# Design review: a minibinder for a NarL/FixJ family response regulator

The target was a DNA-binding response regulator of the NarL/FixJ family from Hymenobacteraceae, possibly a single domain of the full protein.

Target sequence: MQLSIAQIIGKQIAVLDVDGLKVYEKLQESYKPHEKIVLSFEGLRHVTSAFLNAALGRFLLSTPQPEEAKSAIELNGIDNRAILNKVNEIYKLALDPKAREIRENARNQELGIHE

Starting minibinder, 94 residues: SRRSEADRREIRRLRRRARRRMREIRRALRAEERRAASSSSSSEAEERIEAYARILSEIDDLLVDLRFSERDRARRAYREIERLINLLYRLLRQ

Modelled complex:
Amino acid sequence: MQLSIAQIIGKQIAVLDVDGLKVYEKLQESYKPHEKIVLSFEGLRHVTSAFLNAALGRFLLSTPQPEEAKSAIELNGIDNRAILNKVNEIYKLALDPKAREIRENARNQELGIHE
Amino acid sequence: SRRSEADRREIRRLRRRARRRMREIRRALRAEERRAASSSSSSEAEERIEAYARILSEIDDLLVDLRFSERDRARRAYREIERLINLLYRLLRQ
Repeated sequence: MQLSIAQIIGKQIAVLDVDGLKVYEKLQESYKPHEKIVLSFEGLRHVTSAFLNAALGRFLLSTPQPEEAKSAIELNGIDNRAILNKVNEIYKLALDPKAREIRENARNQELGIHE
Repeated sequence: SRRSEADRREIRRLRRRARRRMREIRRALRAEERRAASSSSSSEAEERIEAYARILSEIDDLLVDLRFSERDRARRAYREIERLINLLYRLLRQ
């Protein structure tokens, strides 16, 4: 399945976190384990960490198996090293074991499960 | 060392300050985009929105760079971030 960021947000400027949430919602709707999603950056002129975190970061942290979720998403159309670096930082943080522990503790506290 | 720790604390303070300013500016940009959309925007509004987006993207690049920079690079990046933040404030007030 192919998703275009520019089409999802209706513009070529991927700067605001609220626009990242639109991409996040589309990823949630489309994600199935073991099925590929191609997420296209084609046509974007500007991309920020705030946008990427609200889209990709939030999506990976919302899944129980972020390594599988990352593997299901193929990124296409990144022609700028700065964008690639920001994406890699998002992946690094989302897959960090310490970040996983924080997420699990927050989930347990929300459900009333305490250590 | 204590000198290295002091540098890291200063960089963290600068990053926090920049991030707070960025949030304020992003909210103002969102408001500007909403106004432009509802008024059948002009080419001037579109150019202003593009300039805001470009400058925010540049500050974002510098904030990533600042996290991993040695002291002299970090100070140069911080000065540029402050310059760009002040430019955005001037543009948003017009």

The site on the target combined loops and helices. One loop presented hydrophobic I13, V15 and L16, with K11, V18 and D19 nearby. A second stretch ran from R45 to A50, and a helix contributed K86 and E89. The binder faced this surface with its first and second helices.

All structures and binding effects described here were inferred by computation, and none was observed experimentally. Each variant was made from, and compared with, the best design up to that point, called the reference.

## 1. R54I and R67E

In the binder's second helix, R54 lay against target H46, and R67 formed a salt bridge with target E89. The variant was strongly disfavored by the calculation and was dropped. No reliable binding mode emerged. Placing a glutamate opposite E89 may have caused repulsion, although that effect could not be separated from R54I.

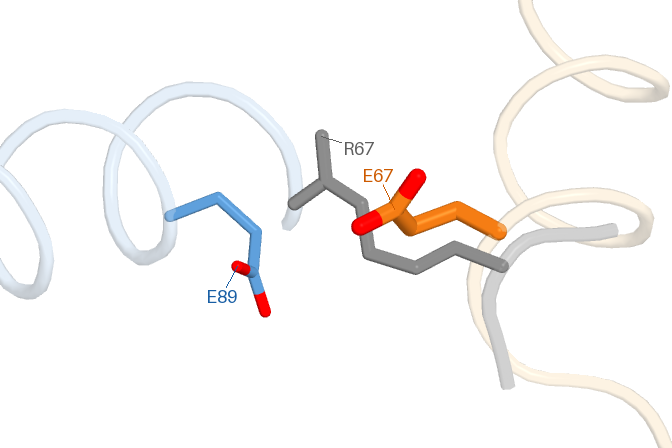
R67E near target E89, with the variant overlaid on the reference pose, the old side chain in gray, the new one in orange and the target residue in blue. Throughout, dashed lines are the polar contacts of just the one model drawn; the text follows the consensus of the predictions, so the two can differ.

## 2. R30Y and A53E

Binder R30, in the first helix, touched target L16 and V18, while A53, in the second, sat against target I13 and H46. Predicted binding was greatly reduced, and the reference stayed. The modelled placement was uncertain, but a charged glutamate plausibly fitted poorly in the space occupied by alanine's methyl group.

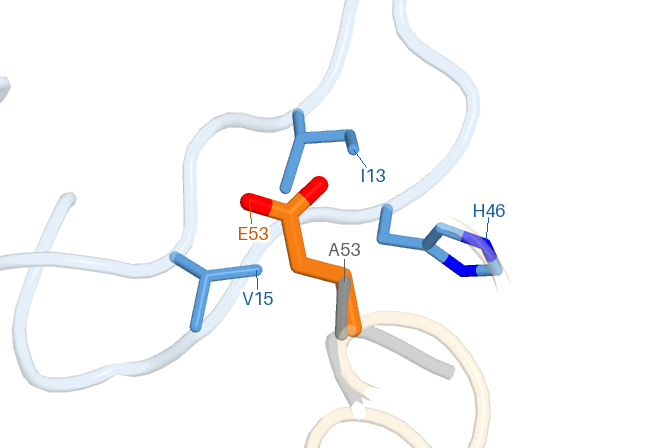
A53E overlaid on the reference pose, with target I13, V15 and H46.

## 3. A53N and L56Y

These mutations replaced binder A53, next to target I13 and H46, and L56, which rested on target V15 one helical turn away. The variant scored far below the reference and was not kept. It had no dependable pose. Both replacements added bulk and polarity, which may have kept the helix from settling on the hydrophobic loop.

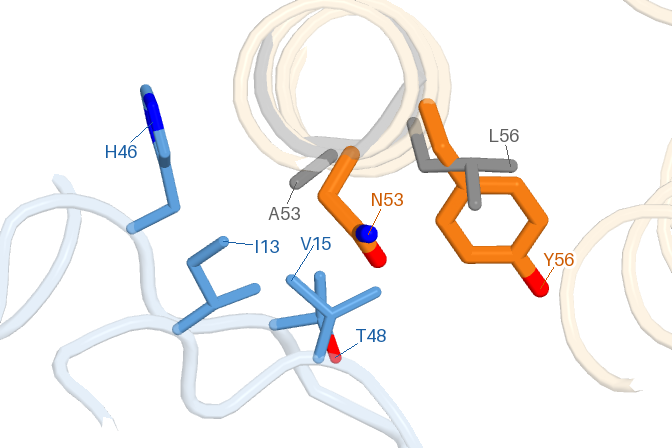
A53N and L56Y overlaid on the reference pose, with target I13, V15, H46 and T48.

## 4. A53Y and S57N

Binder A53 and S57 both contacted target H46, and A53 also met I13. The pair was predicted to weaken binding severely and was discarded. The complex was too uncertain to assign new contacts, though crowding by an aromatic ring at position 53 was a reasonable suspicion.

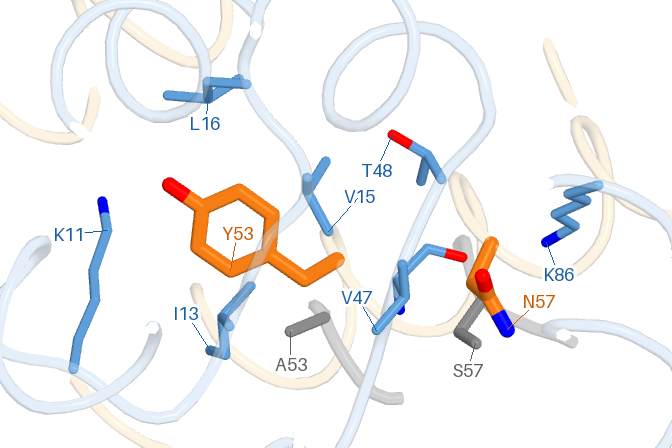
A53Y and S57N among target K11, I13, V15, L16, V47, T48 and K86.

## 5. A53Q and D61N

Binder A53 lay by target I13 and H46, and D61, farther along the second helix, formed a salt bridge with target K86. The calculation heavily disfavored this variant, leaving the starting design as the reference. No trustworthy pose was found. The longer side chain at 53, the lost charge at 61, or both could have been responsible.

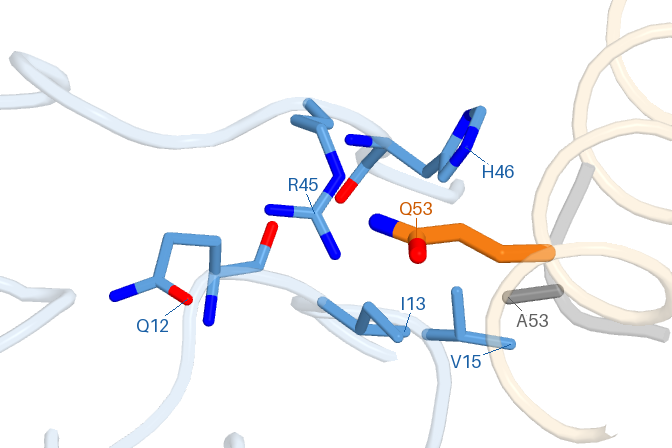
A53Q overlaid on the reference pose, with target Q12, I13, V15, R45 and H46.

## 6. R30H and D61T

Binder R30 reached across target L16 and V18, and D61 paired with target K86. Predicted binding was improved, and this variant became the reference.

H30 touched only L16, while T61 made a hydrogen bond to K86 in place of the salt bridge. Binder S57, though not mutated, gained hydrogen bonds to the backbone of target V47 and, through both its side chain and backbone, to K86. Threonine may have let the lysine settle into a better polar network, but neither mutation was tested alone.

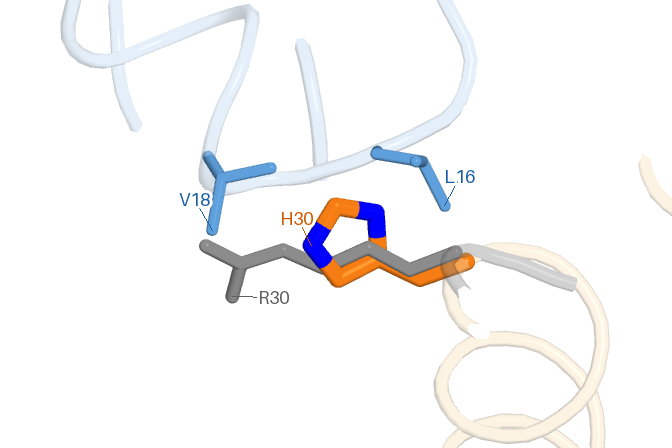
R30H beside target L16 and V18.

## 7. R26K, E50D, R54Y and V64A

Binder R26, in the first helix, lay on target L16 and A50. Binder E50 made a salt bridge to target R45 and a hydrogen bond to H46, which R54 also touched. Binder V64 only grazed target S49 and K86. Together the mutations were predicted to impair binding greatly, and none was retained.

D50 and Y54 preserved the earlier contacts, but K26 lost target A50, and A64 had no stable partner. Binder S57 lost its hydrogen bonds to V47 and K86, while binder E33 gained packing against target K11. The shorter side chains may have loosened the fit in several places.

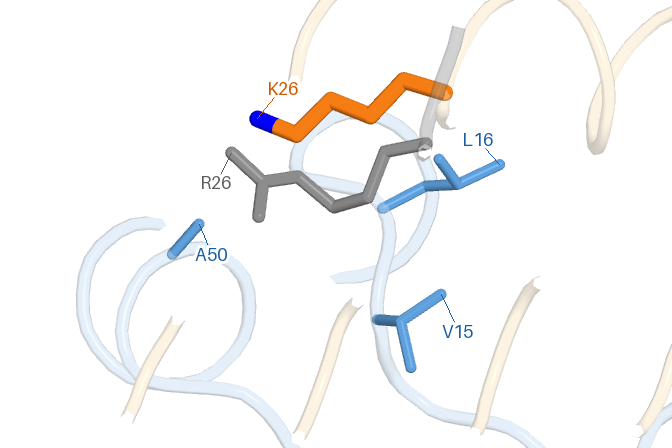
R26K with target V15, L16 and A50.

## 8. L56Q and F68M

Binder L56 covered target V15, and F68, late in the second helix, brushed target E89 and K92. The variant scored far below the reference and was set aside. It could not be placed reliably. A polar amide was probably a poor substitute for leucine against valine, although F68M may also have contributed.

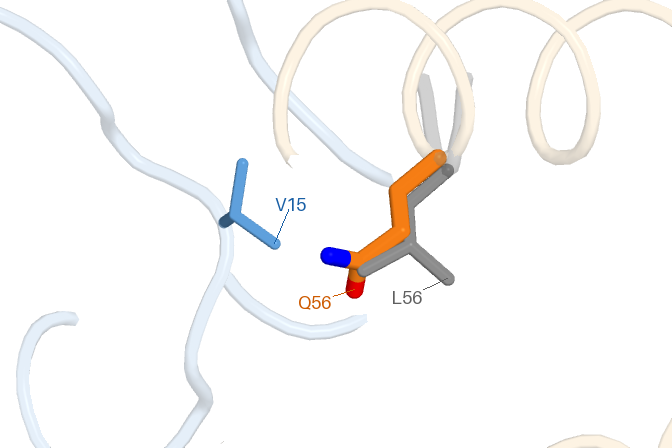
L56Q overlaid on the reference pose, next to target V15.

## 9. E50L and D60Y

Binder E50 engaged target R45 and H46. Binder D60 nestled against target T48, S49 and K86, hydrogen bonding to the side chain and backbone of S49 and forming a salt bridge with K86. Predicted binding was sharply reduced, so both acidic residues stayed. No credible pose remained. The likely cost was the removal of carboxylates facing basic residues, perhaps compounded by the bulk of tyrosine.

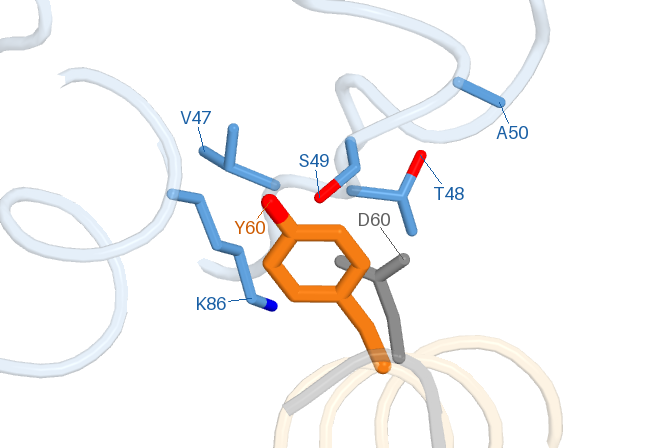
D60Y overlaid on the reference pose, with target V47, T48, S49, A50 and K86.

## 10. A53I and V64D

Binder A53 adjoined target I13 and H46, whereas V64 made only glancing contact with target S49 and K86. This combination was strongly disfavored by the calculation and was dropped. Its binding mode was unresolved. Since isoleucine is nonpolar, size was the simplest explanation common to the replacements at 53, but each had come with a second mutation, here one that added a charge.

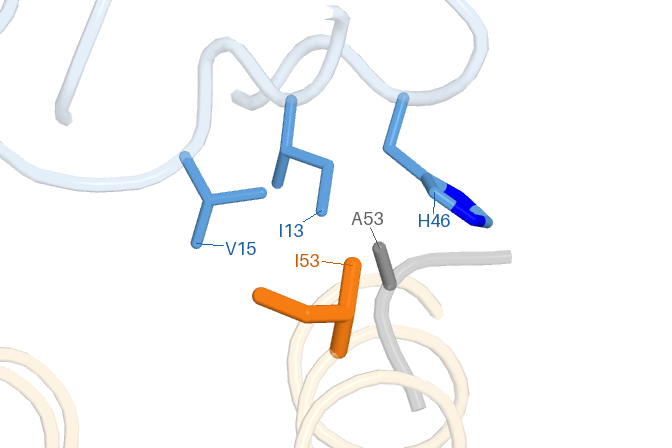
A53I with target I13, V15 and H46.

## 11. S57I and F68Q

Binder S57 hydrogen bonded to target K86 and the V47 backbone, and F68 lightly touched target E89 and K92. Predicted binding was essentially unchanged, and the reference was kept.

I57 packed against target H46 and V47, and Q68 made no lasting contact. Elsewhere, binder R26 gained a salt bridge to target D17, and H30 shifted from target L16 to V18. Binder R54 and D60 lost their packing against H46 and S49, respectively. The new contacts may have compensated for serine's missing hydrogen bonds.

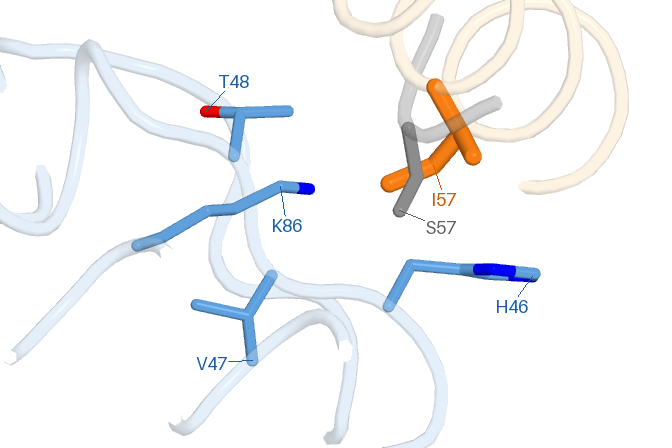
S57I with target H46, V47, T48 and K86.

## 12. L29M and I49V

Binder L29, in the first helix, lay against target V15 and L16, while I49, in the second, just reached target I13. The variant scored about level with the reference and was not adopted. M29 and V49 kept the same partners, and binder V64 gained contact with target N85. These conservative hydrophobic exchanges appeared to preserve the fit.

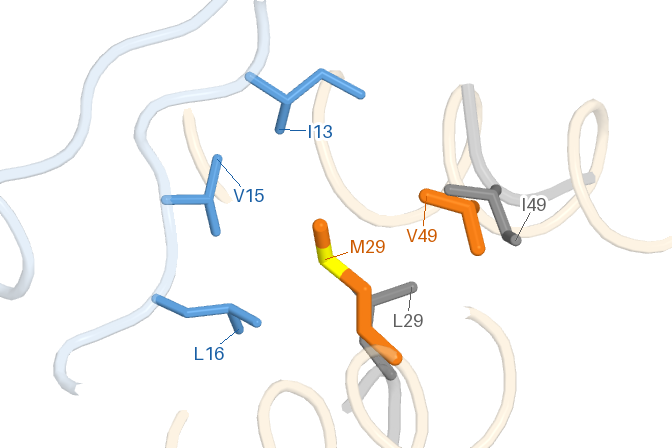
L29M and I49V with target I13, V15 and L16, the earlier binder overlaid on the new pose.

## 13. E33Q and L56F

Binder E33 formed a salt bridge with target K11 while lying near the like-charged D19, and L56 contacted target V15. The mutations were predicted to weaken binding by a large margin and were discarded.

Q33 only skimmed target K11, I13, L16 and D19. F56 still met V15, but binder S57 lost its hydrogen bonds to K86. Losing the salt bridge may have outweighed any relief of repulsion, or the phenyl ring may have displaced the second helix.

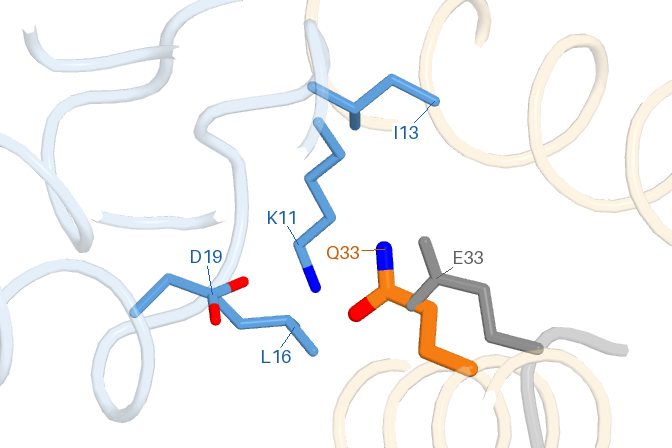
E33Q with target K11, I13, L16 and D19.

## 14. S1N, R23Q, I25L and R26F

Of these binder residues, only R26 had steady contact with the target, at L16 and A50. S1 lay in the terminal loop, and R23 and I25 in the first helix. The variant was favored by the calculation, and all four mutations entered the reference.

F26 retained L16 and A50 and added target V15, while the other new residues stayed off the interface. Broader hydrophobic coverage by the ring was the likeliest explanation, though R26F was not isolated.

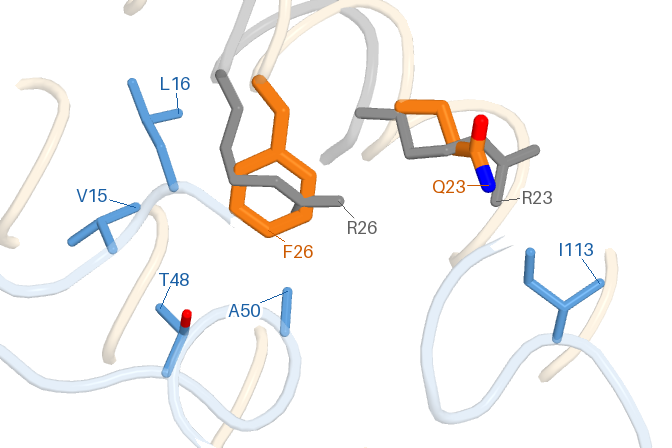
R26F and R23Q, with target V15, L16, T48, A50 and I113.

## 15. H30R and E44R

Binder H30 touched target L16, and E44, in the second helix, had no regular target partner. The variant scored above the reference and replaced it.

The restored R30 reached V18 as well as L16, possibly because its long side chain spanned the patch better. R44 made no steady contact, but an effect through charge or helix stability remained possible. The result hinted that D61T, more than R30H, had driven the gain in variant 6.

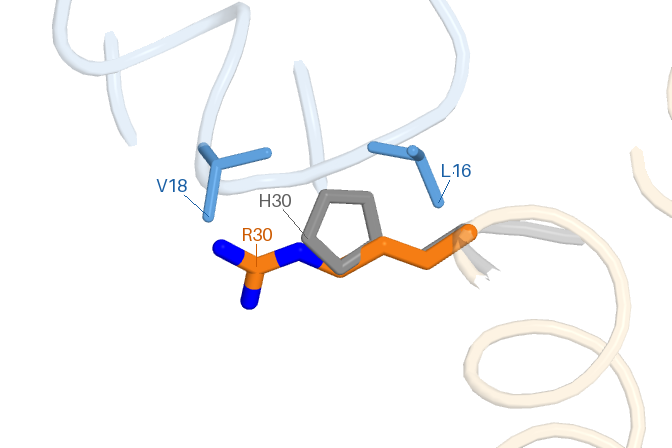
H30R beside target L16 and V18.

## 16. R19G and E24D

Binder R19 and E24 sat in the first helix without persistent target contacts. Predicted binding was about the same, and the reference stood. G19 and D24 also stayed clear of the target. Both residue types tend to destabilize helices, but no such cost was evident in the calculation.

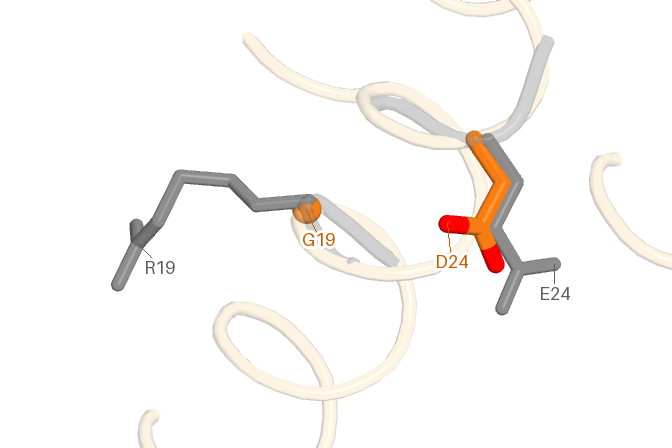
R19G and E24D, with no target residue near enough to be drawn.

## The resulting design and what the predictions favored

Variant 15 was the best overall, scoring far above the starting design with a confidently predicted interface. It carried S1N, R23Q, I25L, R26F, E44R and D61T, with position 30 back at arginine.

Final sequence: NRRSEADRREIRRLRRRARRRMQELFRALRAEERRAASSSSSSRAEERIEAYARILSEIDTLLVDLRFSERDRARRAYREIERLINLLYRLLRQ

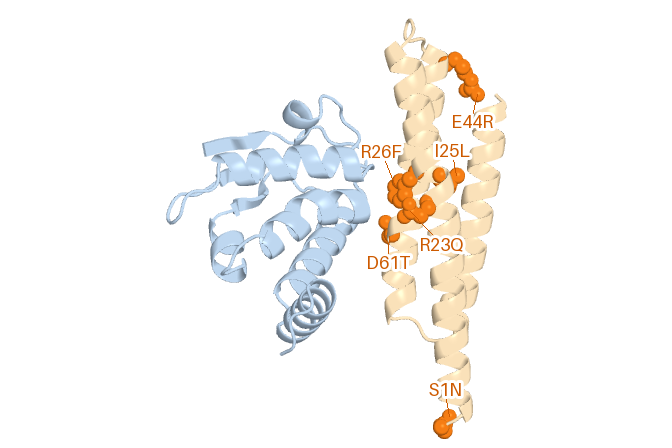
The final complex, with the target in pale blue, the binder in pale orange and side chains that differ from the start as orange spheres.

The predictions favored hydrophobic coverage of target V15 and L16 by binder F26, L29 and L56, with the long R30 side chain extending to V18. Around that patch they favored acidic binder residues facing basic target ones: E33 with K11, E50 with R45, and D60 with K86, where it also bonded to S49. Small hydroxyl residues at binder 57 and 61 completed the network around K86. Methionine at 29, isoleucine at 57 and glutamine at 68 appeared tolerable.

The predictions argued against anything larger than alanine at binder 53, opposite target I13 and H46, and against polar or aromatic replacements for L56. Variants that removed the charge at 33, 50 or 60, or reversed it at 67, were also disfavored. Because every variant combined mutations, these preferences for individual positions remained inferences.